Changing an antibody Fv against a zinc-finger protein

The target is a transcription factor zinc-finger domain-containing protein from Micromonosporaceae, possibly just one domain of it.

Target sequence: MNDSEKFACTSCGQDWQTWYRVRGGGRLFLLCPECDAVWLPGDDRTGPPKHHLGALFGPQPKFFNAWALIEECPAPPAD

Starting Fv, numbered sequentially along each chain: VH: QVQLQESGPGLVKPSETLSLTCAVSGHSISQPSYYGWIRQPPGRGLEWIGSISHSGSTATNPSLKSRATISVDTSKNQFSLKLNSVTAADTAVYYCARSRGLRNFFAYWGQGTLVTVSS VL: DIQLTQSPSFLSASVGDRVTIICRASQGISYYLAWYQQKPGKAPKLLIYAADSLESGVPSRFSGSGSGTEFTLTISSLQPEDFATYYCQQVRSLPFTFGQGTKVEIK

This is the structural model for those sequences.
Amino acid sequence: MNDSEKFACTSCGQDWQTWYRVRGGGRLFLLCPECDAVWLPGDDRTGPPKHHLGALFGPQPKFFNAWALIEECPAPPAD
Amino acid sequence: QVQLQESGPGLVKPSETLSLTCAVSGHSISQPSYYGWIRQPPGRGLEWIGSISHSGSTATNPSLKSRATISVDTSKNQFSLKLNSVTAADTAVYYCARSRGLRNFFAYWGQGTLVTVSS
Amino acid sequence: DIQLTQSPSFLSASVGDRVTIICRASQGISYYLAWYQQKPGKAPKLLIYAADSLESGVPSRFSGSGSGTEFTLTISSLQPEDFATYYCQQVRSLPFTFGQGTKVEIK
């Protein structure tokens, strides 16, 4: 994916949807680095996010920080 | 653009309560985030005082022996610190800060306010 | 409490040098480490989060590496504006703690 295909975060409007995965080779997802909004494969990335990063890990202790568990990925090949 | 600004008295007498407010602009404090207070005595390093989440969960540094209380006021888009029973050891520059999303890495900081504890 | 120790506490380097600062944790903290830059009279500025992720707007000459107990901040080519004190912070366990700082001077 190139810069001309960036999608803004439809939740906060303050950053771009960027590719991430769980460290260790997990499935790719889109994430707003500003507000933690998530689009999973198959989600409409022009619509409101249906997921939030913290919730992807199930019930969590207070001050849970998923950001140490994920890593940014290069954009996948365009289809 | 997201901005944080500390406000409160710059001089506090020993045994009294230090009270600071952080005004947040360009970001709704009800959005998922962690908000923190960090202090730095003159010429010294940084100390985490405590944090509060957008949902009201709090944690404070045990070194402050329960003297610190952090609260959020969503209607004013502000969060606050109260530190009871201050001594000269509490003299420091006080910073408010906020993370991007639910991480404890503070991406946004206020400019800091010096609070002096002196008779 | 998790103690963070930075090495060196002070360094002097020339413009263009590669600078390396080490942060060691008293126990394993996985990737729960940040690096901050602080200039005199200013608030800290986040450079690196999650041990190795570059914060938005930070120049690419800054990089972070490591996990567990040893972490490195590298400045690939030191610039005059990189005069500052650098702090690491762990956020693995409460209370969150900072290293003692590394002051970088350009000569």

All structures and changes in binding described here are computed predictions, not measurements.

Q: With the starting Fv as the baseline, what does VH S33K in CDR-H1 do?

A: Predicted affinity is about the same. The serine has no steady contact, while lysine forms a salt bridge with target E34 and hydrogen-bonds to its backbone. VH R98 and R100 already pair with that glutamate, so another positive charge may add little.

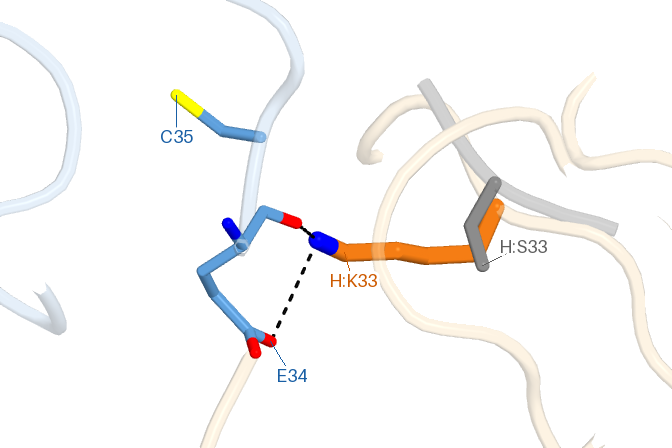
VH S33K beside target E34 and C35, with the old side chain gray, the new one orange and target residues blue. Throughout, dashed lines are the polar contacts of just the one model drawn; the description keeps to bonds found in a majority of the models.

Q: What about VH L102H/N104S in CDR-H3, together with VL Y32F in CDR-L1?

A: The calculation shows no real preference. Both VH replacements keep the old contacts: 102 with target H52 and the D36 backbone-mediated hydrogen bond, and 104 with the target F63 backbone. VL F32 loses a hydrogen bond to the target N65 backbone but adds L69 to its packing against N65 and A68. VH F105 and VL F96 also gain packing, to no net benefit.

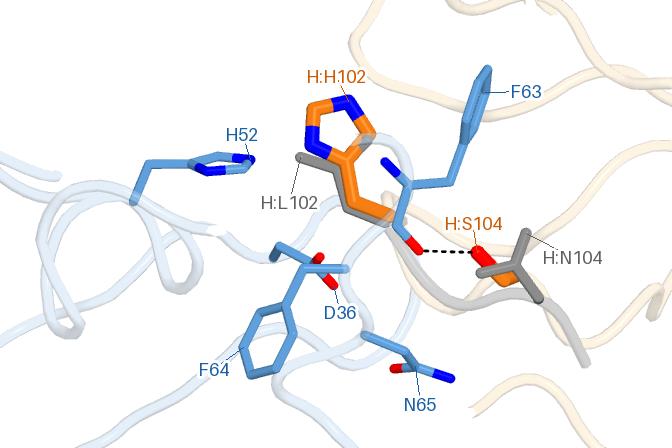
VH L102H/N104S with target D36, H52, F63 and N65.

Q: How does VH Y34W/R100H/R103F, spanning CDR-H1 and CDR-H3, fare?

A: It is strongly disfavored, and no reliable complex is predicted. In the baseline, VH Y34 lies against target F63 and hydrogen-bonds to the F64 backbone. VH R100 forms a salt bridge with target E34, and VH R103 touches target W67 and bonds to the P33 backbone. Larger rings or lost charges could be responsible, but no single change can be blamed.

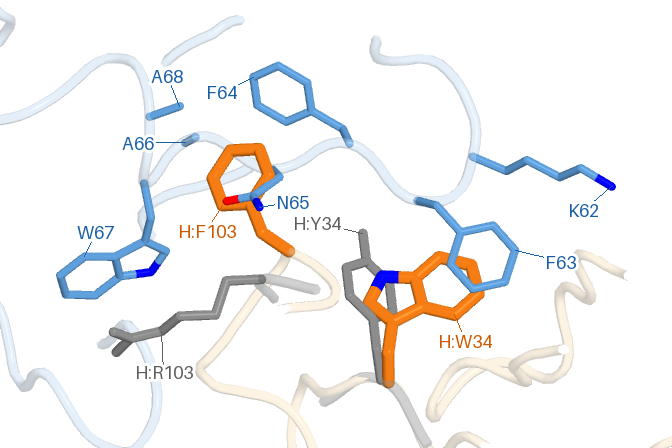
VH R103F and Y34W, laid onto the baseline pose, near target F63, F64 and W67.

Q: What follows from VL F96W in CDR-L3?

A: Predicted binding hardly moves. The phenylalanine has no steady contact, and the larger tryptophan only grazes target F63.

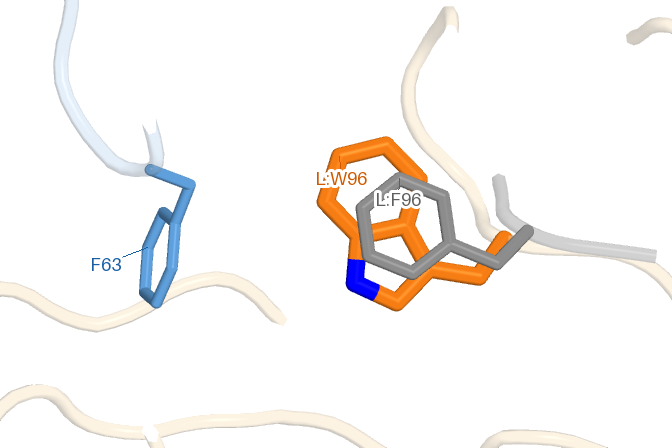
VL F96W near target F63.

Q: What happens with VH R100Q plus VL Y31P/Y49K?

A: Predicted affinity is far lower, and the model cannot place the Fv with confidence. The mutant removes the CDR-H3 arginine paired with target E34, the CDR-L1 ring against target R23 and A68, and the framework ring against target W67. Losing aromatic packing and a salt bridge together is a plausible cause.

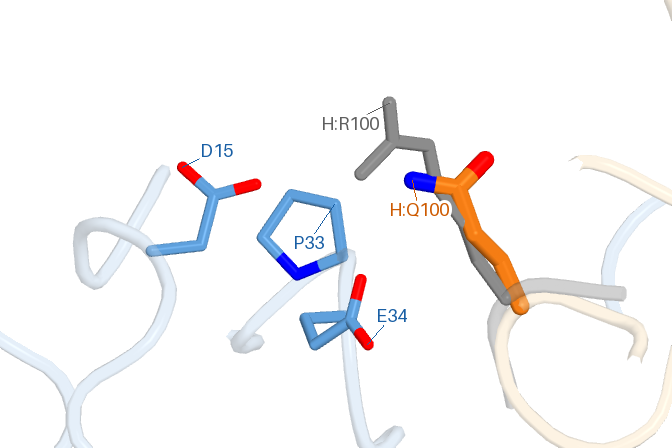
VH R100Q with target D15, P33 and E34.

Q: How does VH N104L in CDR-H3 compare with the baseline?

A: It is predicted to impair binding and yields no dependable pose. Asparagine hydrogen-bonds to the target F63 backbone, which a leucine side chain cannot do. Since serine was tolerated in an earlier combination, the site seems to suit a small polar residue better than a branched hydrophobic one.

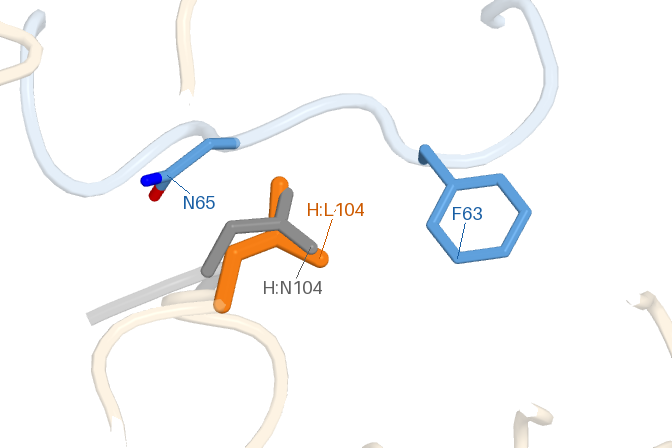
VH N104L beside target F63 and N65.

Q: What is the effect of VL Y31F in CDR-L1?

A: Computed affinity stays level. Either ring rests against target R23 and A68, suggesting that the hydroxyl contributes little.

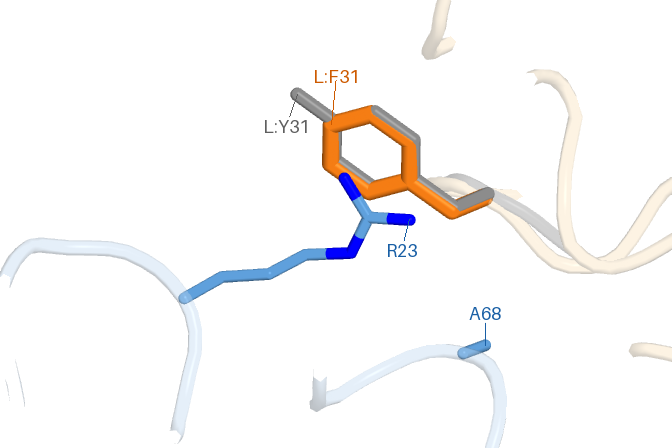
VL Y31F with target R23 and A68.

Q: What does VH R103S in CDR-H3 do?

A: It is predicted to improve binding and becomes the baseline. Arginine's hydrogen bond to the target P33 backbone disappears, but serine keeps the W67 contact and bonds to target N65 through its own backbone. VH F105 now packs against target W67 too, while VH R100 stops packing against E34. The shorter side chain may let the loop settle more comfortably around the tryptophan.

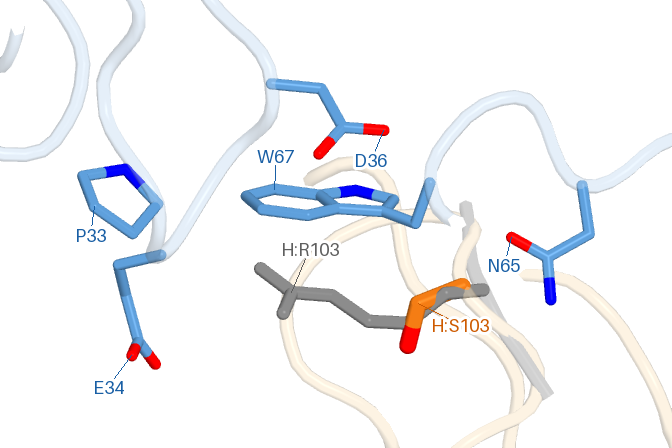
VH R103S among target P33, E34, N65 and W67.

Q: With R103S carried forward, how does VH N104S fare?

A: The calculation rates it about equal. Serine loses the hydrogen bond to the target F63 backbone and only brushes N65. That bond therefore seems dispensable, and leucine's earlier penalty may reflect shape or hydrophobicity.

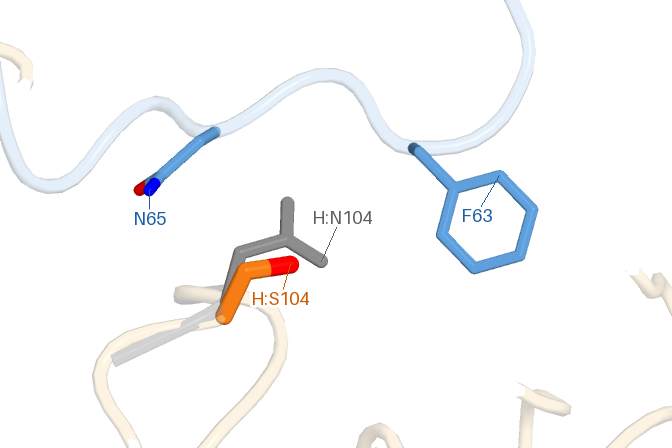
VH N104S near target F63 and N65.

Q: What about VH S55D in CDR-H2?

A: Predicted affinity is essentially unchanged. Neither residue makes steady contact with the target, so the added negative charge has no lasting partner there.

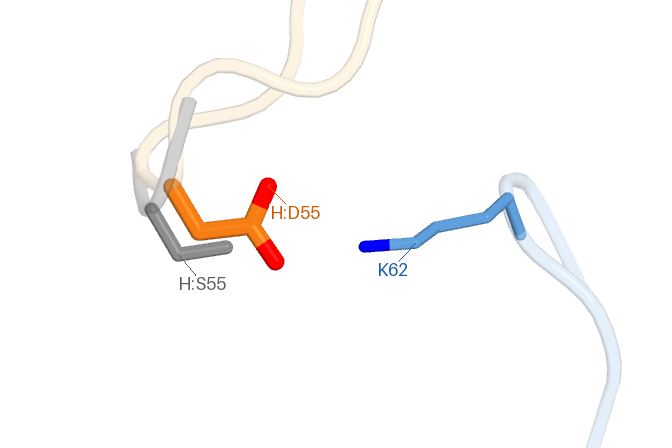
VH S55D and target K62.

Q: What comes of VH P32S/S33K/S55D, in CDR-H1 and CDR-H2?

A: It is neither favored nor disfavored. Where proline only skims target C35 and H52, serine packs against the first and hydrogen-bonds to the second. VH K33 bonds to the target E34 backbone, and VH D55 remains without a partner. Losses may offset these gains: the backbone hydrogen bonds from VH G26 to target Q14 and from VH S103 to target N65 go, as does VH Y108 packing against target E34.

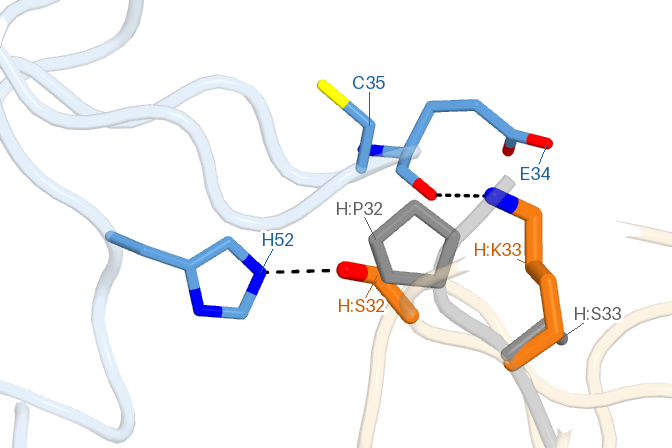
VH P32S/S33K with target E34, C35 and H52.

Q: What does VL Y32F do by itself on this baseline?

A: It leaves predicted binding much as it was. The ring again trades its hydrogen bond to the target N65 backbone for contact with L69, keeping N65 and A68, while VH F105 gains contact with N65. The exchange appears roughly even.

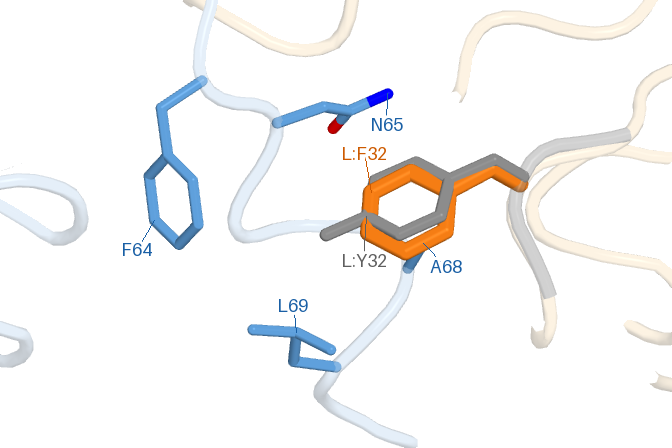
VL Y32F with target F64, N65, A68 and L69.

Q: How does VH S33K/S55D/S99G, touching all three VH CDRs, compare?

A: Predicted affinity is higher, and this mutant becomes the baseline. VH K33 gains a salt bridge and a hydrogen bond with target E34, while positions 55 and 99 make no steady contact before or after. VH R100 leaves its E34 salt bridge to lie against target W67, and VH N104 hydrogen-bonds to target N65 through both backbone and side chain. Contacts from VH G26 to target Q14 and VH S57 to target K62 are lost.

Glycine may free CDR-H3 to rearrange while lysine takes over at the glutamate. S33K and S55D were each neutral alone, but S99G is never tested separately, so the credit belongs to the combination.

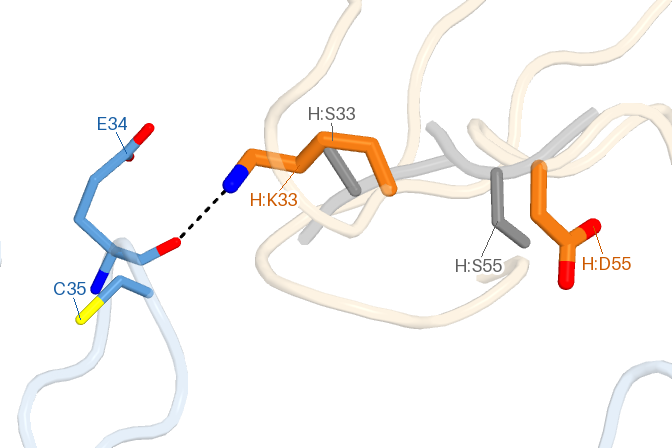
VH S33K/S55D, with target E34 and C35.

Q: From that baseline, what is the effect of VH Y34S/S57I plus VL D52S?

A: The calculation disfavors it. In CDR-H1, serine scarcely reaches target F63, against which the tyrosine packed. In CDR-L2, serine cannot keep aspartate's salt bridge with target R23. The CDR-H2 isoleucine turns a glancing contact with target F63 into packing against both K62 and F63, apparently too little to compensate.

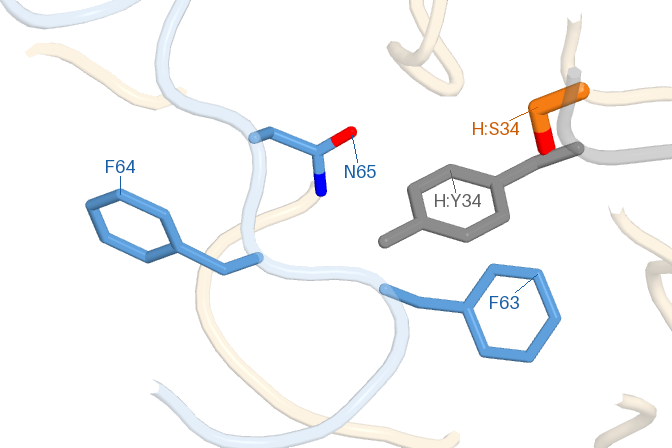
VH Y34S near target F63, F64 and N65.

Q: What happens with VH S57N/Y108D plus VL A50F?

A: It is predicted to impair binding severely, with no trustworthy pose. In the baseline, VH S57 and Y108 only graze target F63 and E34, respectively, and the backbone of VL A50 in CDR-L2 hydrogen-bonds to target R23. Phenylalanine could crowd that close approach, and aspartate could repel target E34, though these effects cannot be separated.

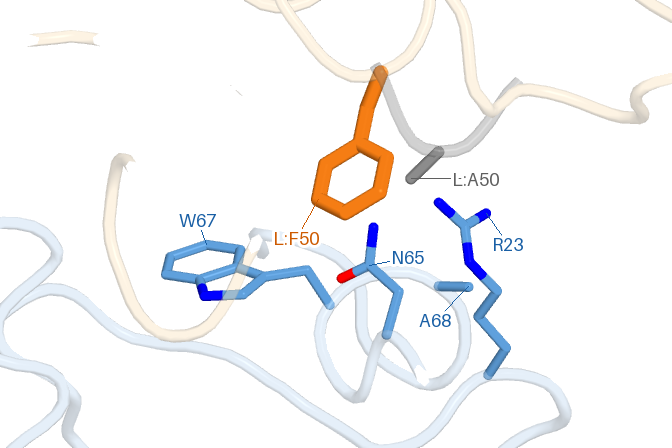
VL A50F with target R23, N65, W67 and A68.

The best design overall is VH S33K/S55D/S99G/R103S with VL unchanged. It has a confidently modelled interface and is strongly favored over the starting Fv.

Final sequence: VH: QVQLQESGPGLVKPSETLSLTCAVSGHSISQPKYYGWIRQPPGRGLEWIGSISHDGSTATNPSLKSRATISVDTSKNQFSLKLNSVTAADTAVYYCARGRGLSNFFAYWGQGTLVTVSS VL: DIQLTQSPSFLSASVGDRVTIICRASQGISYYLAWYQQKPGKAPKLLIYAADSLESGVPSRFSGSGSGTEFTLTISSLQPEDFATYYCQQVRSLPFTFGQGTKVEIK

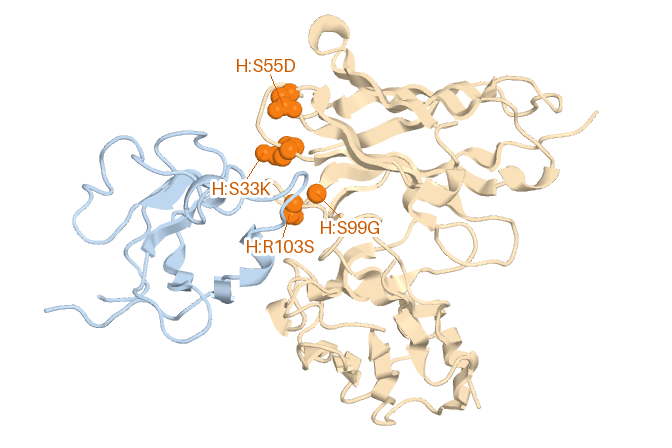
The final complex, with the target pale blue, the Fv pale orange and the changed side chains as orange spheres.

The predictions favor a binder that covers the target's F63 to L69 stretch with aromatic side chains. VH Y34 and VL F96 meet target F63, VH F105 and VL Y49 meet W67, and VL Y32 spans F64, N65, A68 and L69. Phenylalanine serves about as well as tyrosine at VL 31 or 32. The favored designs also pair opposite charges, with VH K33 and R98 at target E34 and VL D52 at target R23.

In CDR-H3, the calculation prefers serine to arginine at VH 103, a small polar residue at 104 and, in combination, glycine at 99. It argues against leucine at VH 104. Less certainly, because these changes came in groups, it argues against removing the interface rings, replacing VH Y34, dropping the charge at VL 52, enlarging VL A50 or placing an acid near target E34.